Designing a nanobody against a DUF3717 domain-containing protein

The target, a DUF3717 domain-containing protein: MSEISIHELEAAINFWRARSPSSGDELVLCKEASALSKPYALMIVQRQHTLSPDRLDGIAKLAWQSYVHLKNSL

The starting nanobody, numbered sequentially along its chain: EVQLVESGGGLVQAGGSLRLSCAASGFTISTYVMDWYRQAPGKQRVVVASIFPTGSTFYSNSVKGRFTISRDNAKNTVYLQMNSLKPEDTAVYYCAALGFGYDGPNKIYWGQGTQVTVSS

Folding the sequences together gives this model.
Amino acid sequence: MSEISIHELEAAINFWRARSPSSGDELVLCKEASALSKPYALMIVQRQHTLSPDRLDGIAKLAWQSYVHLKNSL
Amino acid sequence: EVQLVESGGGLVQAGGSLRLSCAASGFTISTYVMDWYRQAPGKQRVVVASIFPTGSTFYSNSVKGRFTISRDNAKNTVYLQMNSLKPEDTAVYYCAALGFGYDGPNKIYWGQGTQVTVSS
């Protein structure tokens, strides 16, 4: 099991923000970036630099898995 | 009260430089993702630069190598240094802060914007 670094999580958040520009007056993050930002915020508060992929759930897990897949295609 | 105030916009010749400032109050920028967005006439508002709490920076491809985001935590201020400006950079530039919420969707706090106009 590979740990996710805090910098990899930052890259994933940025990836989804760049791919999901607001189509109107968007005042919130897209769902993928929003879901990933929650474990990111926890890492900042807890001063952790890595995260086990097993701790991702729901939309966050899907957003991470899709990011890894798509970044290899770009 | 959360407040973001942009300054430093104006009219500049192509090839020139501008430095935008974003003074924050009501929160401490060091724990937020701080962004610069821009909105050109008739276009969607898009992120051009970000600085994360760790200090990591990200740029859109259209500005990479020309723009630099930085921050001064003691002044609670974020900057955007814009070099080698092009007419395509003409837009209203917005400072934004990404607030993290544990129990709900994250919100983006916005400034009022500052106009940048690049003439040929």
């Amino acid at each position: 099991m590979s740990e996710i670094s805090i910098h990899e999580l930052e890259a994933a958040i940025n990836f989804w923000r760049a791919r999901s520009p607001s189509s109107g007056d968007e005042l919130v993050l897209c769902k993928e970036a929003s879901a990933l930002s929650k474990p990111y915020a926890l890492m900042i508060v807890q001063r952790q630099h890595t995260l086990s992929p097993d701790r991702l759930d729901g939309i966050a897990k899907l957003a991470w898995q899709s990011y890894v897949h798509l970044k290899n295609s770009l | 009260e959360v407040q973001l105030v942009e300054s430093g916009g104006g009219l500049v010749q192509a090839g020139g430089s501008l430095r935008l400032s974003c003074a924050a109050s009501g929160f401490t920028i060091s724990t937020y993702v701080m962004d610069w967005y821009r909105q050109a006439p008739g276009k969607q508002r898009v992120v051009v630069a970000s600085i994360f709490p760790t200090g990591s920076t990200f740029y859109s491809n259209s500005v990479k190598g020309r723009f630099t985001i930085s921050r001064d935590n003691a002044k609670n201020t974020v900057y955007l240094q814009m070099n080698s400006l092009k007419p395509e950079d003409t837009a209203v530039y917005y400072c934004a802060a990404l607030g993290f919420g544990y129990d709900g969707p994250n919100k983006i706090y916005w400034g009022q914007g500052t106009q940048v106009t690049v003439s040929s």

All structures and binding outcomes here are computed predictions, not laboratory measurements.

1. With the starting nanobody as the template, the replacement T54K in CDR2 sharply decreases predicted affinity. T54 sits against the target's I6 and E10 and forms a hydrogen bond with E10, while the lysine variant cannot be placed reliably on the target. A positive charge beside a glutamate sounds attractive, but lysine is probably too long for a spot where threonine's short side chain already reaches its partner.

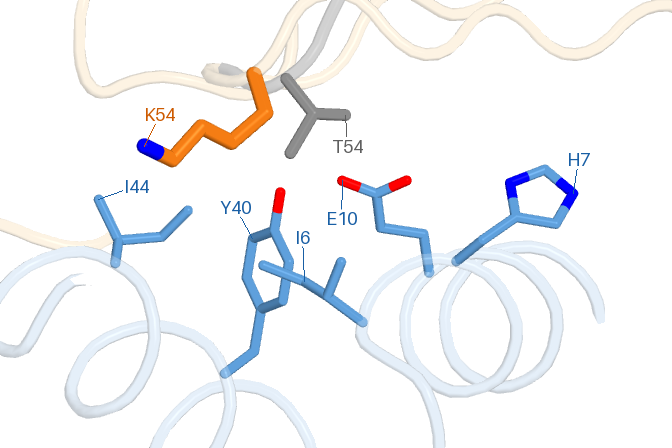
T54K, with the old side chain in gray, the new one in orange, and target residues I6, H7, E10, Y40 and I44 in blue. In every panel, a dashed line is a polar contact in that particular model; the discussion ignores those that don't recur across predictions.

2. F52D puts an aspartate into CDR2, and predicted affinity decreases steeply. In the template, the phenylalanine ring rests against E10, I13 and Y40 on the target's helices. The variant has no dependable binding arrangement. It likely suffers both from losing a broad nonpolar surface and from bringing a negative charge close to E10.

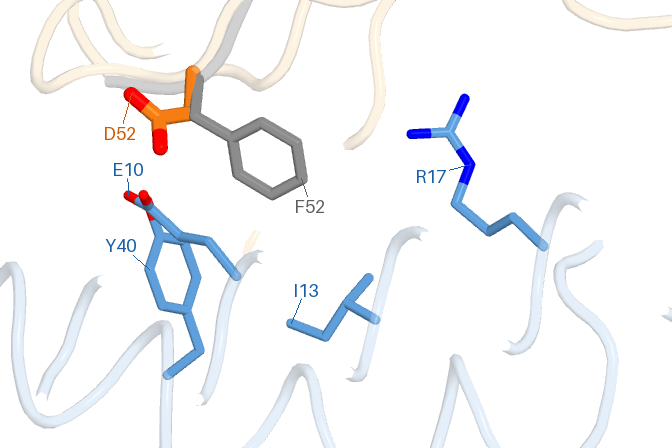
F52D, overlaid on the template's pose, with target residues E10, I13, R17 and Y40.

3. Further along CDR2, F58I causes a large decrease in predicted affinity. F58 lies across the target's E10, A11 and N14, and with isoleucine the nanobody's position becomes uncertain. Both side chains are hydrophobic, which suggests that shape matters: a short, branched chain may not cover the helix as a flat ring does.

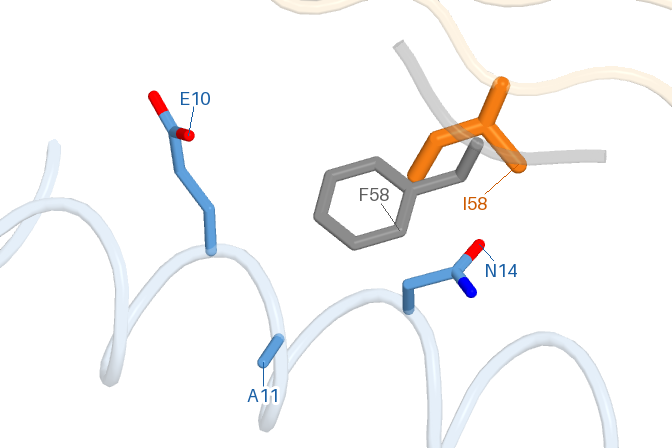
F58I beside target residues E10, A11 and N14.

4. F58M tries methionine at the same position, and predicted affinity again decreases greatly. Methionine is longer and more flexible than isoleucine, yet no trustworthy complex emerges. Together, these variants suggest that the target surface around A11 and N14 prefers an aromatic face to an aliphatic chain.

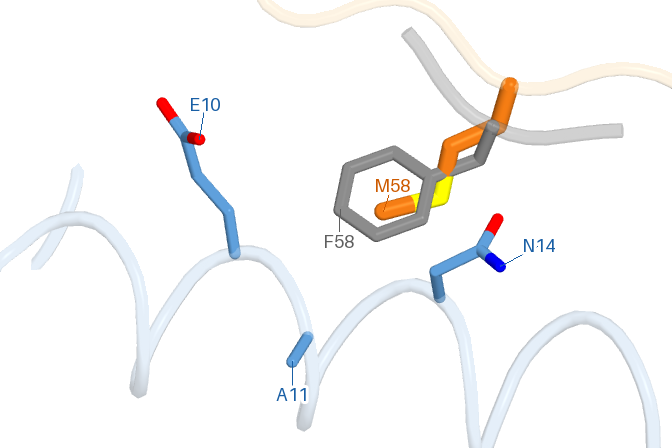
F58M with the target's E10, A11 and N14.

5. In CDR3, the replacement F100Q decreases predicted affinity. The template's F100 contacts S37, Y40 and A41 along a target helix, whereas the variant's placement is too uncertain to assign contacts. Glutamine has a fair reach, but its polar amide is probably a poor substitute for a ring against Y40 and A41.

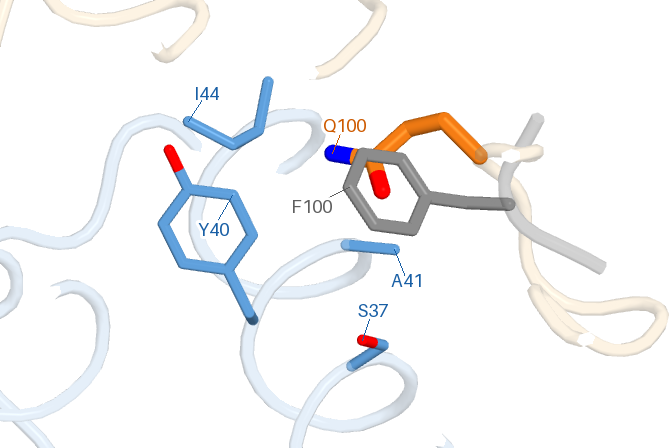
F100Q near target residues S37, Y40, A41 and I44.

6. Back in CDR2, S56Y brings a steep decrease in predicted affinity. S56 makes hydrogen bonds to the target's H7 and E10, and the tyrosine variant has no well-defined position on the target. Tyrosine keeps a hydroxyl group but carries it at the far end of a bulky ring, presumably too far out to make the same bonds.

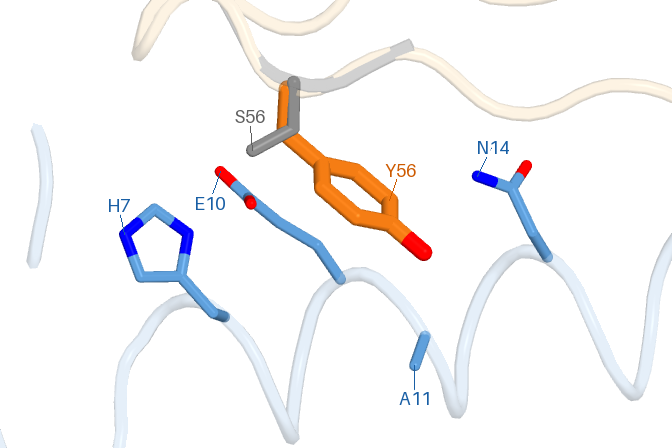
S56Y alongside target residues H7, E10, A11 and N14.

7. With F52P in CDR2, predicted affinity decreases sharply. The ring that meets the target's E10, I13 and Y40 is gone, and the complex cannot be modelled reliably. Proline is uncharged, so repulsion cannot explain every loss at this position. The missing ring is the likely common cause, though proline may also distort the backbone.

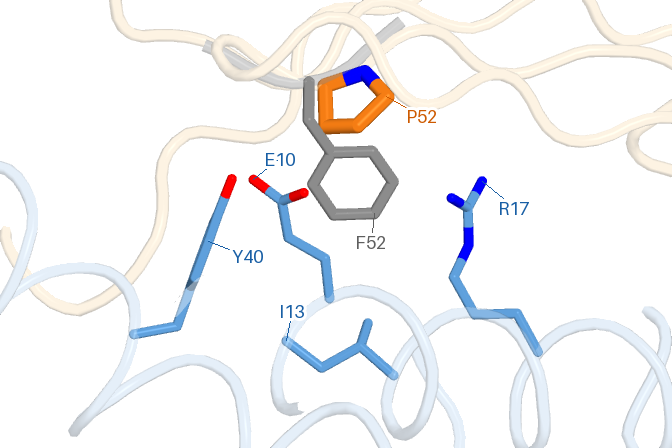
F52P among target residues E10, I13, R17 and Y40.

8. Y102E in CDR3 leaves predicted affinity essentially unchanged. Y102 leans on the target's L42, while the glutamate finds no lasting partner. Elsewhere in the loop, the nanobody's P105 gains contact with the target's L29 and S37, which may offset the loss. The replacement is not carried forward.

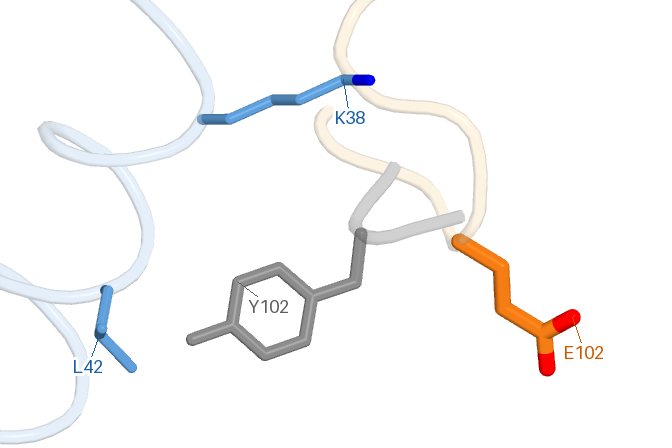
Y102E with target residues K38 and L42.

9. T54R places an arginine in CDR2, and the result is a large decrease in predicted affinity. The variant gives up threonine's fit against the target's I6 and its hydrogen bond to E10, and no reliable arrangement takes their place. Both arginine and lysine could in principle pair with E10, so small size seems to count for more here than opposite charge.

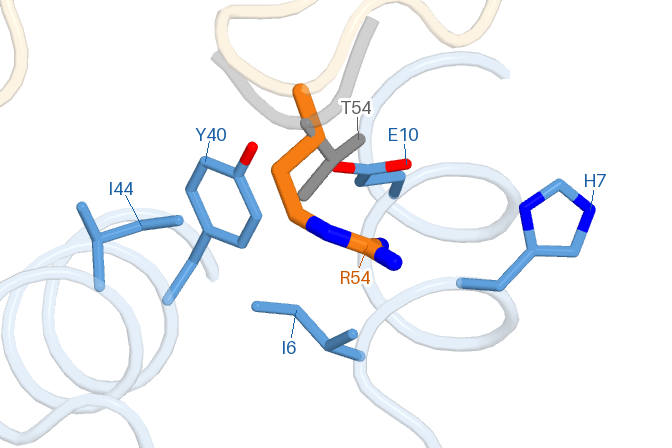
T54R next to target residues I6, H7, E10, Y40 and I44.

10. The CDR2 replacement F52E strongly decreases predicted affinity. Glutamate reaches further than aspartate, but this variant too has an uncertain position on the target. Aspartate, proline and glutamate all remove the aromatic surface that meets the target's E10, I13 and Y40, the simplest explanation for their shared outcome. Repulsion from E10 may add to the cost.

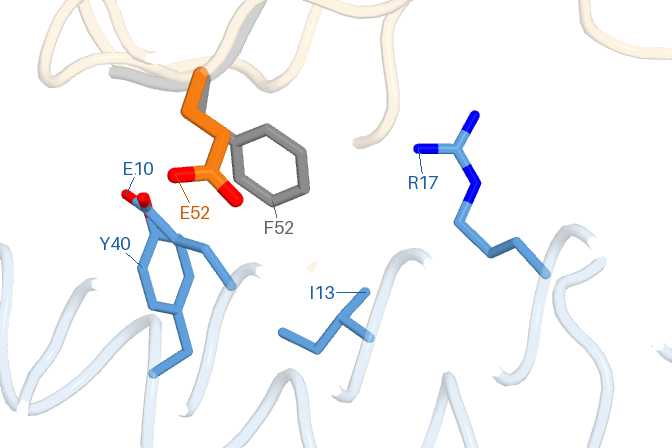
F52E, superimposed on the template's pose, with target residues E10, I13, R17 and Y40.

11. Near the end of CDR3, I108R greatly increases predicted affinity. I108 touches L29 in a target loop and forms a backbone-to-backbone hydrogen bond with L27, whereas R108 lies against L27. The nanobody's framework residue Y37 gains contact with the target's E26 and L27. Its F52 also reaches the target's N14, while its F100 loses touch with A41. Arginine may suit this loop because its long stem can meet leucine while its charge complements the acidic D25 and E26, although it forms no salt bridge in this model. This variant becomes the template.

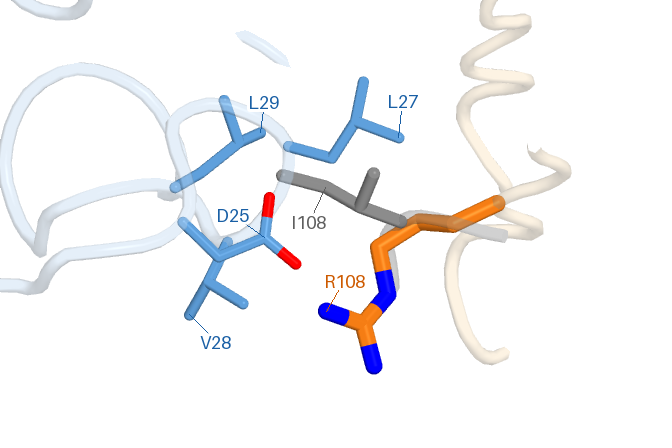
I108R beside target residues D25, L27, V28 and L29.

12. At the base of CDR3, A96M sharply decreases predicted affinity relative to the new template. A96 fits against the target's L27. Methionine loses that contact and only grazes R17. The larger side chain probably lacks room here and disturbs the way the target loop settles against the nanobody.

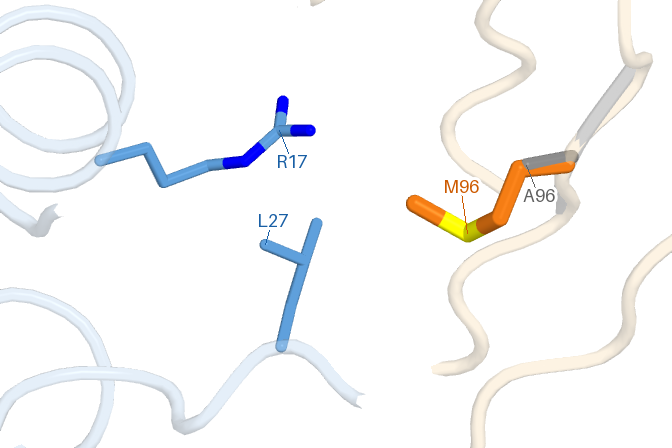
A96M with target residues R17 and L27.

13. G101S adds a small side chain in CDR3, and predicted affinity increases greatly. Glycine and serine both make a backbone hydrogen bond to the target's K38, so the local contact does not explain the gain. The differences lie elsewhere: the nanobody's R45 forms a salt bridge with the target's E26, and its R108 forms one with D25 and touches V28. Meanwhile, its F52 loses contact with Y40. Serine may restrict the flexible CDR3 backbone in a way that favors these charge pairs. The template now carries both I108R and G101S.

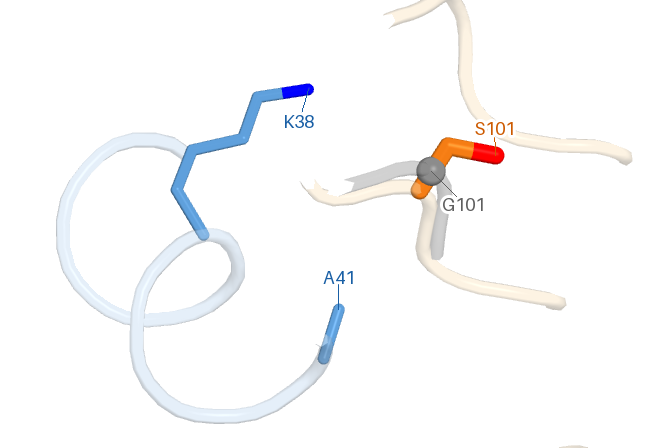
G101S near target residues K38 and A41.

14. On this template, F100M in CDR3 decreases predicted affinity. F100 spans the target's L29, S37 and Y40, and methionine keeps S37 and Y40 but loses L29. In the nanobody's framework, Y37 loses its hydrogen bond to the target's R17, and both Y37 and R45 lose close packing with E26. As with glutamine earlier, a flexible chain seems unable to fill the space that the ring covers.

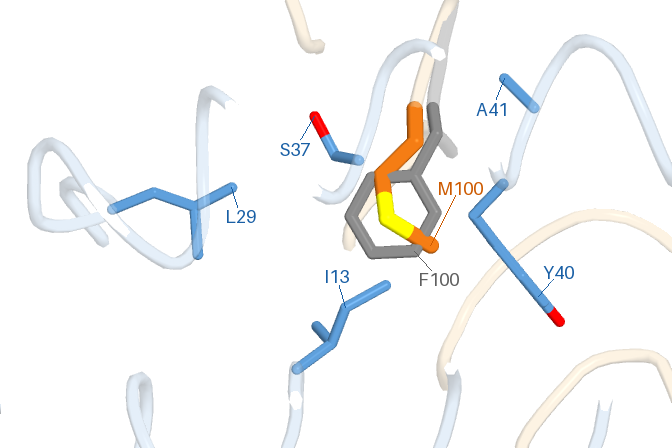
F100M among target residues I13, L29, S37, Y40 and A41.

15. A97L, at the base of CDR3, produces a large decrease in predicted affinity. A97 only brushes the target's L27, and leucine makes no consistent contact with the target. The nanobody's R45 loses its packing and salt bridge with E26, and its F52 trades the target's N14 for Y40. Its F58 and F100 gain contact with E10 and I13, respectively. These scattered shifts suggest an indirect effect, perhaps because leucine crowds the nanobody's own structure and alters its binding face.

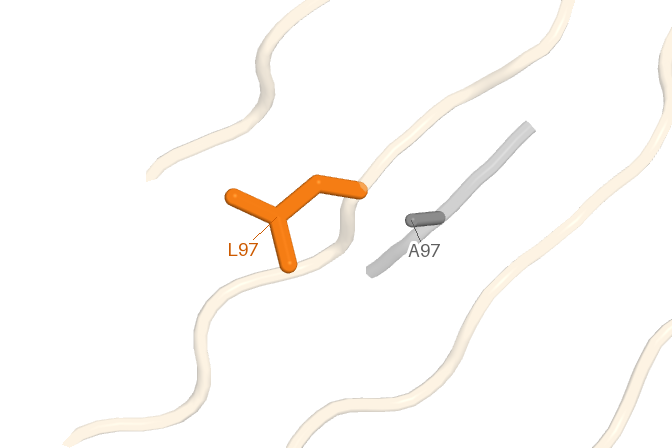
A97L, with no target residue close enough to be drawn.

16. In CDR1, T31M decreases predicted affinity. Threonine and methionine both touch the target's I44, so that contact alone does not account for the change. Further away, the nanobody's R108 loses its salt bridge with D25 and its contact with V28, and its R45 sits less snugly against E26. The longer side chain may nudge the nanobody away from the target's acidic loop. The template keeps T31.

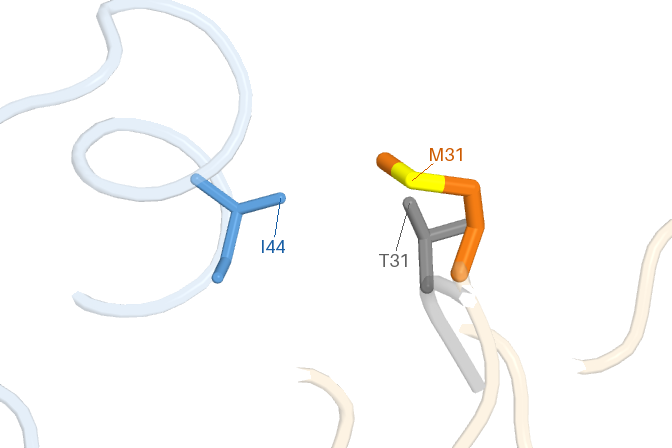
T31M beside target residue I44.

The best design overall is the starting nanobody with I108R and G101S. Its predicted affinity is much higher than that of the start, and its interface is modelled with confidence.

Its sequence is: EVQLVESGGGLVQAGGSLRLSCAASGFTISTYVMDWYRQAPGKQRVVVASIFPTGSTFYSNSVKGRFTISRDNAKNTVYLQMNSLKPEDTAVYYCAALGFSYDGPNKRYWGQGTQVTVSS

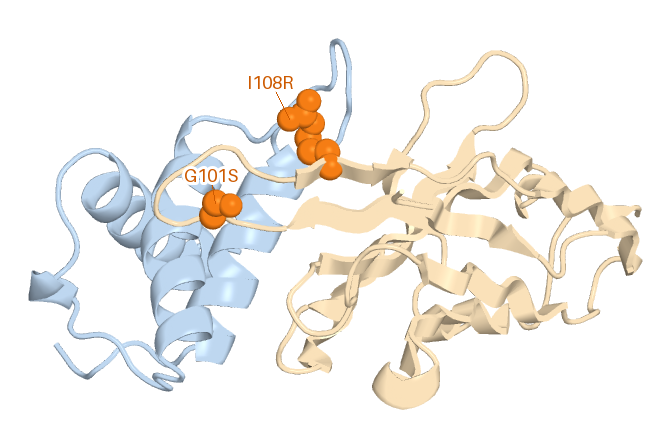
The whole final complex, with the target in pale blue, the nanobody in pale orange, and the side chains from G101S and I108R as orange spheres.

What does this target want from a binder? Along its helices, the predictions favor aromatic rings supported by small polar side chains. In the final design, the nanobody's F52 covers the target's E10, I13 and N14, its F58 covers A11 and N14, and its F100 reaches from S37 and Y40 to the loop residue L29. Every replacement tried for these rings decreases predicted affinity, including the hydrophobic ones. Nearby, the nanobody's T54 and S56 form hydrogen bonds with the target's H7 and E10, a job that appears to need short side chains.

At the target's loop from D25 to L29, the predictions favor positive charge together with nonpolar contact. The nanobody's R108 pairs with D25 and its R45 with E26, while its Y37, A96 and W110 gather around L27 and its L98 meets L29. The nanobody's D35 and Y37 also hold the target's R17, so the framework contributes alongside the CDRs. In CDR3, serine is favored over glycine at position 101, possibly for its effect on loop shape, and position 102 tolerates glutamate without benefit.

The predictions argue against giving up the rings at nanobody positions 52, 58 and 100, and against long or bulky side chains at 31, 54, 56, 96 and 97. They also favor added positive charge only where it seems to have room: arginine increases predicted affinity at position 108, beside the target's acidic loop, but decreases it at position 54, where a short threonine already meets the target's E10.